# Nanobody designs against 6-carboxy-5,6,7,8-tetrahydropterin synthase

The target was bacterial 6-carboxy-5,6,7,8-tetrahydropterin synthase: MYEVIITQPFVAAHRLKLYDGEWEPLHGHNWKVEVRLAGKDLDRIEVLIDFLEVKKELQAFLKEIDYTYLNENLKLEGRNPSAEVVAHWLFQNMKGKIQHPVARVTKVTVWETDDCAASYAEA

The starting nanobody, numbered sequentially along its chain, was: QVQLQESGGGLVQAGGSLRLSCAASGRTSSTLAMGWFRQAPGKEREFVTAIKLSDGSANYADSVKGRFTISRDNAKNTAYLQMNSLKPEDTAVYYCAGFVQNPYDKSDIDFYWGQGTQVTVSS

This is the structural model for those sequences.
């Protein structure tokens, strides 16, 4: 199984409704998004999927939420925009955008800090 | 460390226009973006728009797209919000916001707020 990995940053604010029902203070991060795609076969030039095409789709998508407030912009229907929820949202959108005969989006990882991340994956 | 001074609010009839200004002073070199949030009586503060200072790219809440335009003048450390085709539902206190990189943790973004300026749109 071959795997391709693309990362892109974005900046956004968020806040979570906590266990006591109170909102935490508004804060933001320099987020990093990692998208993993996998497939069994390479094409005639030994490539799984073009890095530039995946990067273009991810960049276009992230541009819509860059320097925004995720609580409003992700249409989460009452869900908190935790890193886990953002990863799932990005996974569903990238999965829908990438139509490739061999490669599939398998995992999205979202880094809130250099050392803290959350992922969503499908087998 | 960053201070924001807003101006330009007022009373206007529906269909009219206003232009808001927000001047930043103090330690502005770590400010990545400037923008506006608004808060109507009895409502939560909501995102309106933000502009990235490095390249001038901007994002807008769906409710204001096509009617509001944000711009910046980096020489004056000032952002401008041109509000056209105003509606009664645009009535709110408009708060300038600065997206500021945290000096101790580059993954964190702090927010600085102006004092707010009232915009009232009469029908």

Every structure and outcome here reflects a computer prediction of the interface, and none was measured in a laboratory.

## CDR3 and the target's His29 strand

The Q101E+D108S variant was predicted to bind about as well as the starting design, which remained the current lead. In the binder's CDR3, Gln101 had grazed target Asn30, and Asp108 had hydrogen-bonded to target His29. Glu101 found no steady partner, and Ser108 only brushed target Gly28. The His29 hydrogen bond therefore appeared dispensable, at least in this pairing.

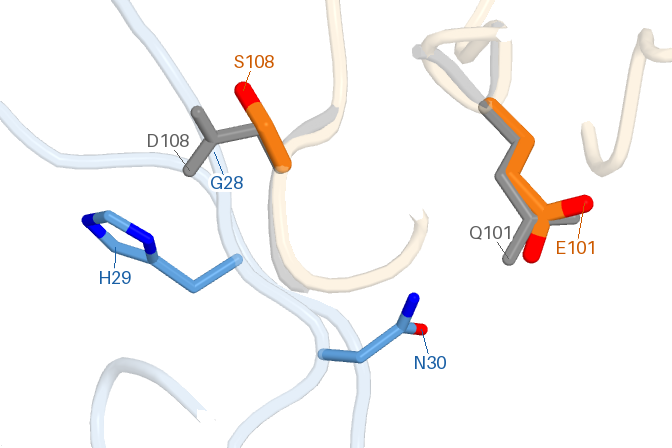
Q101E+D108S near target Gly28, His29 and Asn30, with old side chains in gray, new ones in orange and target residues in blue. Throughout, dashed lines are the polar contacts of just the one model drawn; the text counts only contacts that most of the models share.

K106R+I109Y was expected to weaken binding and was dropped. Binder Lys106 had hydrogen-bonded to target Asn30 through backbone, while Ile109 lay against target Val11, Gly28 and His29 and paired its backbone with Gly28. The variant could not be placed reliably on the target. Tyrosine may have been too bulky for that close approach, but the arginine could also have been responsible.

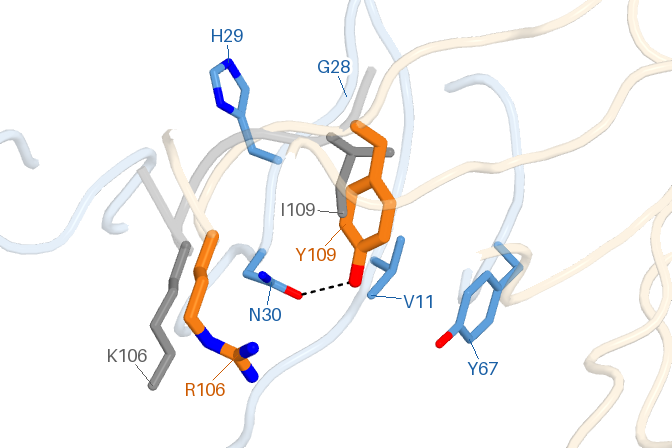
K106R+I109Y with target Val11, Gly28, His29, Asn30 and Tyr67.

With S107I, predicted binding was worse, so the serine stayed. Binder Ser107 had rested against target Thr113 and formed a backbone-to-backbone hydrogen bond with Asn30. The isoleucine variant gave no dependable structure. Such hydrogen bonds require two chains to lie close together, and a larger, branched side chain may have held them apart.

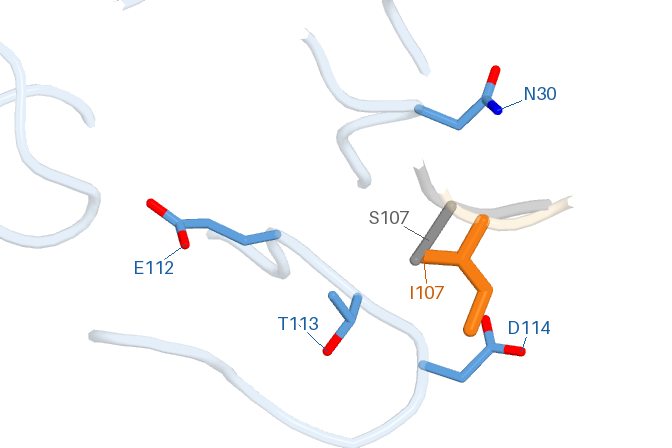
S107I beside target Asn30, Glu112, Thr113 and Asp114.

## The target's Tyr67 loop and further CDR3 contacts

Relative to the current lead, A33G strongly favored complex formation in the prediction, and this design became the new lead. Ala33, in the binder's CDR1, had pressed against target Tyr67. Gly33 hardly reached that ring, but binder Ala50 in CDR2 now met it. Removing a methyl group probably let the tyrosine settle more comfortably into the binder's surface, a reminder that an existing contact can also be an obstruction.

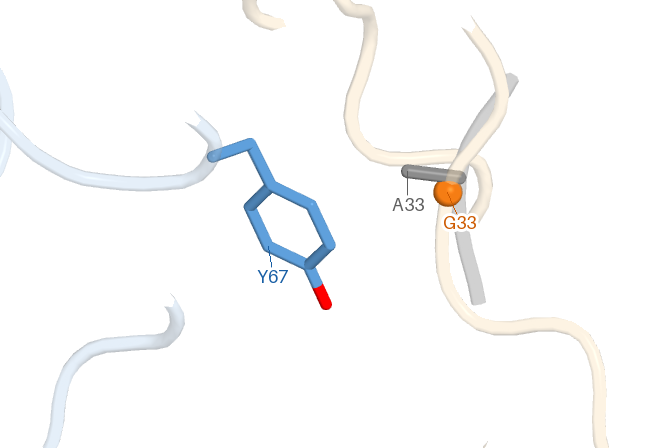
A33G next to target Tyr67.

The L32F+S107K variant was predicted to bind far less tightly than the current lead and was discarded. Binder Leu32 had flanked target Tyr67, and Ser107 had sat by target Asn30 and Thr113. No trustworthy arrangement emerged for the variant. Like isoleucine, lysine may have been too large at position 107, although its effect could not be separated from that of the phenylalanine.

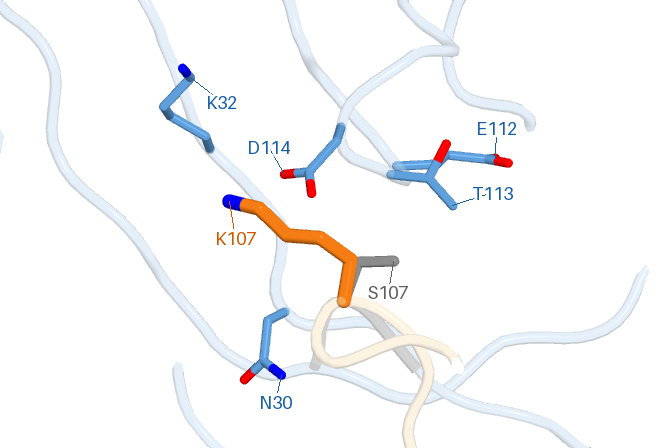
The S107K substitution among target Asn30, Lys32, Glu112, Thr113 and Asp114.

K52R+D108T was expected to reduce affinity, and neither substitution was kept. In the binder's CDR2, Arg52 preserved both the salt bridge to target Asp66 and the contact with Tyr67 that Lys52 had made. Binder Asp108 only skimmed target Gly28, His29 and Thr113 in this lead, and Thr108 skimmed just Gly28. These small differences did not explain the decline.

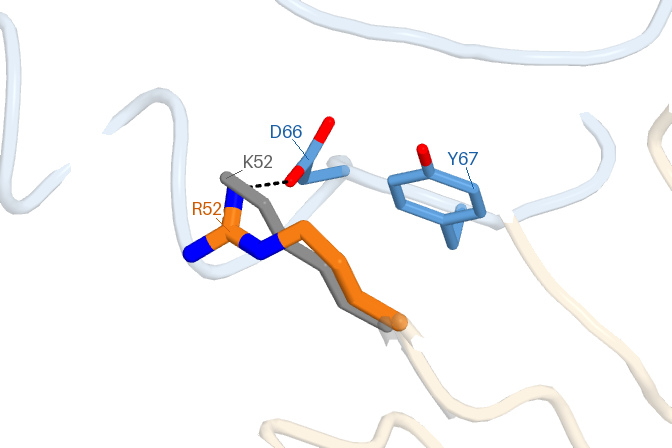
The K52R substitution beside target Asp66 and Tyr67.

With F99W, computed binding was much worse, so Phe99 was retained. This CDR3 residue had leaned on target Tyr67. Tryptophan kept that contact and also reached target Val11, but binder Phe111 lost touch with target His27. The larger ring may have wedged the surfaces out of their preferred fit, so that the added contact brought no net benefit.

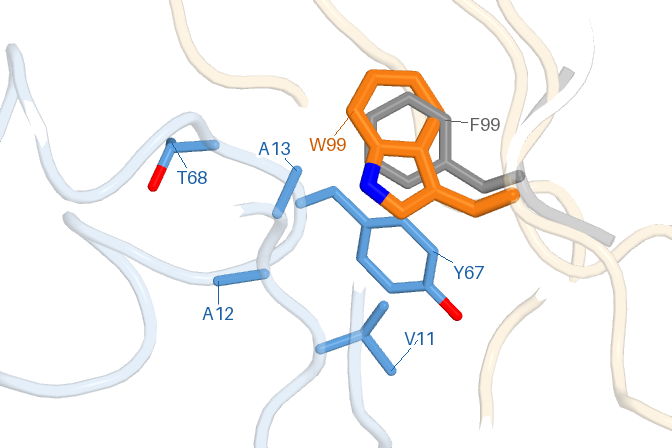
F99W with target Val11, Ala12, Ala13, Tyr67 and Thr68.

N59W appeared to disfavor the modelled complex strongly and was set aside. Asn59, in the binder's CDR2, had hydrogen-bonded to the backbone of target Lys63 and Asp66, where a helix gives way to a loop, and had touched Glu64 and Thr68. Trp59 lay against Lys63, Asp66 and Tyr67 without those hydrogen bonds.

Binder Phe99 gained contact with target Val11, but the framework lost ground. Its Glu44 no longer formed a salt bridge with target Arg15, and its Phe47 lost both contact with target Tyr69 and a backbone hydrogen bond to Glu72. Replacing a compact amide with a large ring probably left target backbone groups unsatisfied and shifted the whole nanobody.

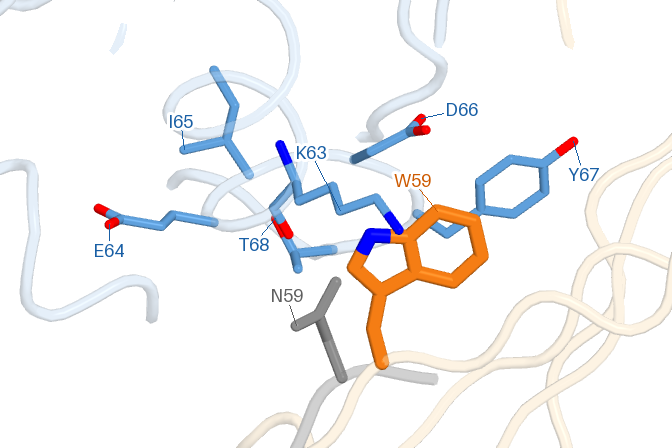
N59W along the target stretch from Lys63 to Thr68.

## CDR3 beside the target's Leu26

The F111W variant was predicted to bind much more weakly than the current lead and was not kept. Binder Phe111 had covered target Ala13, Leu26 and His27, whereas tryptophan met only Ala13 and Leu26. Binder Asp105 also came close to target Asp114, bringing negative charges together. The bigger ring may have pushed CDR3 into a less favorable position.

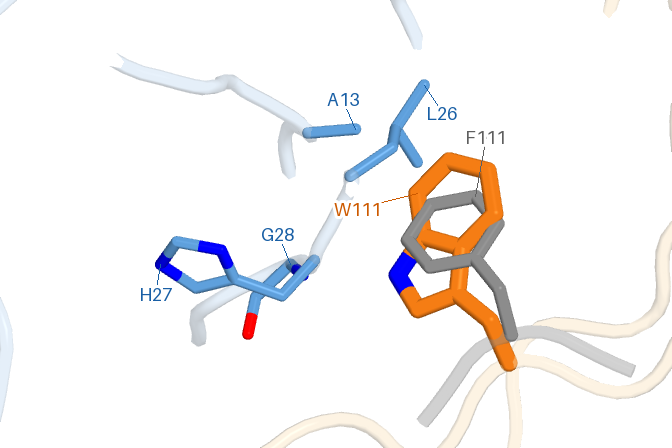
F111W near target Ala13, Leu26, His27 and Gly28.

F111L was expected to improve binding, and it was carried forward alongside A33G. Of phenylalanine's target partners, Ala13, Leu26 and His27, leucine kept only Leu26, so the contacts alone did not account for the gain. A smaller, more flexible hydrophobic side chain may simply have fitted with less strain. The result also suggested that losing His27 had not been the tryptophan's main problem.

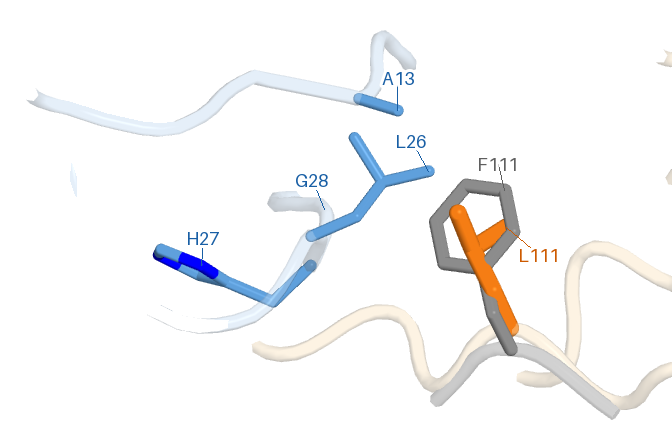
F111L near target Ala13, Leu26, His27 and Gly28.

## CDR1 at the target's Tyr67

With L32V+G33Y, predicted binding was far worse, and the current lead stood. Binder Leu32 had bordered target Tyr67, while Gly33 made only glancing contact. The variant had no reliable position on the target. Since glycine had done so much better than alanine, a tyrosine at position 33 plausibly filled space that the target's ring needed, though shortening Leu32 may have contributed.

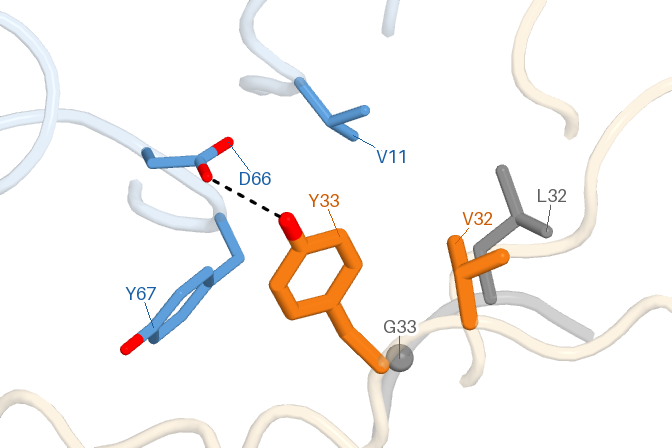
L32V+G33Y with target Val11, Asp66 and Tyr67.

## CDR3 across the target's strands, and CDR2 at Asp66

Relative to the current lead, D108Y+I109V favored the computed complex, and both substitutions joined the lead. Binder Asp108, modelled at this stage with its hydrogen bond to target His29, gave way to a tyrosine that spread over His27, His29 and Thr113. Val109 lost isoleucine's contact with target Asn30 but still met Val11, Gly28 and His29 and kept the backbone pairing with Gly28.

Nearby, binder Gln101 gained a hydrogen bond to target Asn30, and Ser107 gained a backbone hydrogen bond to His29. A broad aromatic ring beside a trimmed hydrophobic residue may have seated the loop better, but neither substitution could be credited alone.

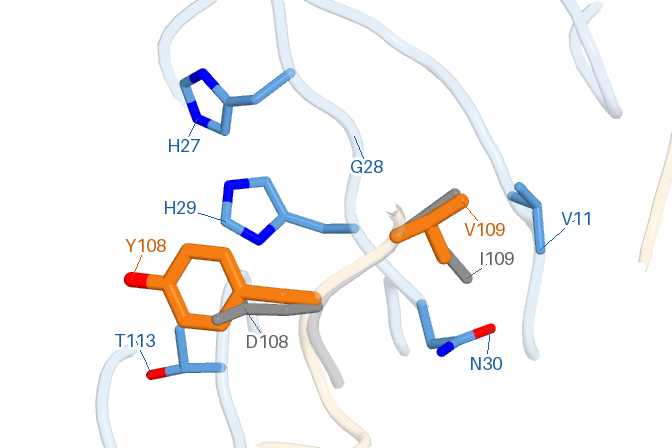
D108Y+I109V against target Val11, His27, Gly28, His29, Asn30 and Thr113.

The L111A variant was predicted to bind far less tightly than the current lead, so leucine stayed. In this lead, binder Leu111 touched both target Ala13 and Leu26. With alanine, the complex could not be modelled with confidence. A methyl group was probably too short to cover this hydrophobic patch. Taken with phenylalanine and tryptophan, the result pointed to an intermediate size as the best fit.

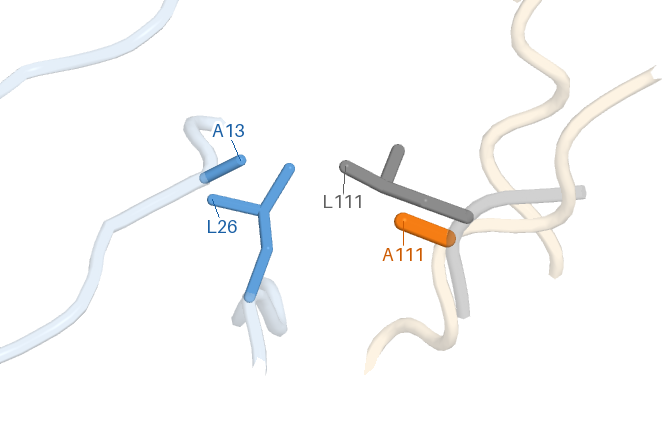
L111A beside target Ala13 and Leu26.

V109T was expected to weaken binding severely and was dropped. Binder Thr109 kept valine's contacts with target Val11 and Gly28, including the backbone pairing, but lost His29 and formed a hydrogen bond to Asn30. The hydrogen bonds from binder Gln101 to Asn30 and from Ser107 to His29 disappeared, while a salt bridge appeared between framework Asp62 and target Lys75. Threonine is nearly valine's shape, so polarity was the likely cause: its hydroxyl may have suited the Val11 surface poorly and competed for Asn30.

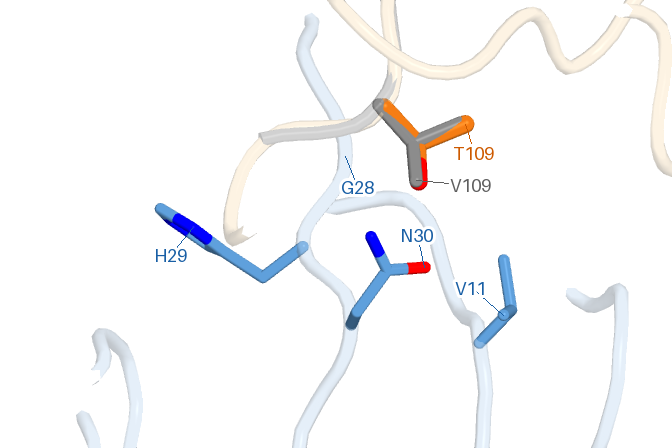
V109T among target Val11, Gly28, His29 and Asn30.

With K52I, computed binding was much worse, and the lysine was retained. Binder Ile52 still touched target Tyr67 but could not form the salt bridge to Asp66. Lysine probably suited this spot because its hydrocarbon stem could lie against the ring while its charged tip reached the aspartate.

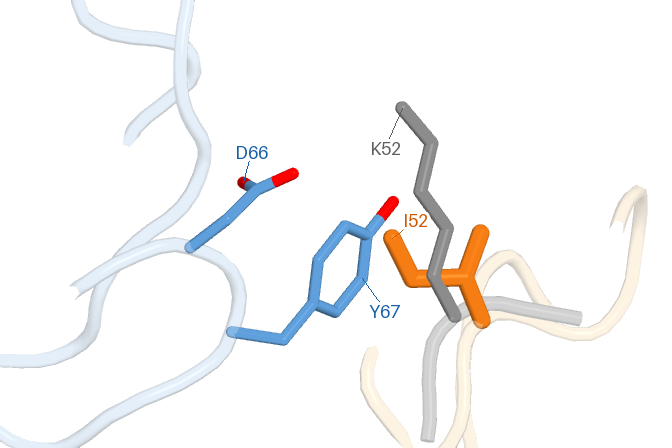
K52I next to target Asp66 and Tyr67.

## What this target wants from a binder

The best design carried A33G+D108Y+I109V+F111L, had a confidently modelled interface, and was predicted to bind far better than the starting nanobody.

Its sequence was: QVQLQESGGGLVQAGGSLRLSCAASGRTSSTLGMGWFRQAPGKEREFVTAIKLSDGSANYADSVKGRFTISRDNAKNTAYLQMNSLKPEDTAVYYCAGFVQNPYDKSYVDLYWGQGTQVTVSS

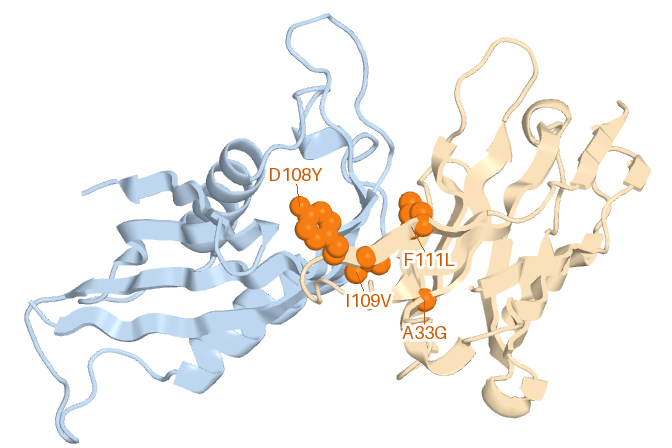
The whole final complex, with the target in pale blue, the binder in pale orange and side chains that differ from the start as orange spheres.

Around the target's Tyr67 loop, the predictions favored room for the ring and polar partners beside it. Binder Gly33 appeared to supply the room, while Leu32, Ala50, Lys52 and Phe99 surrounded the tyrosine. Lys52 paired its charge with target Asp66, and the small amide of Asn59 hydrogen-bonded to target backbone. The binder's framework extended this surface, with Phe37 and Phe47 against target Tyr69 and Glu44 paired with Arg15.

Along the target's His27 to Asn30 strand, the predictions favored close backbone pairing by CDR3, with a small serine at binder position 107 and a nonpolar residue at 109. Valine there did well together with an aromatic Tyr108. The target's Ala13 and Leu26 patch was best served by a medium-sized hydrophobic residue, leucine, at binder position 111.

The predictions disfavored tryptophan at binder positions 59, 99 and 111, alanine at 111, threonine at 109, isoleucine at 107 and loss of the positive charge at 52. Bulky residues at 33 and 109 were also suspect, though they were tried only in combination. Overall, the modelled interface rewarded matching size and polarity at each position more than adding contacts.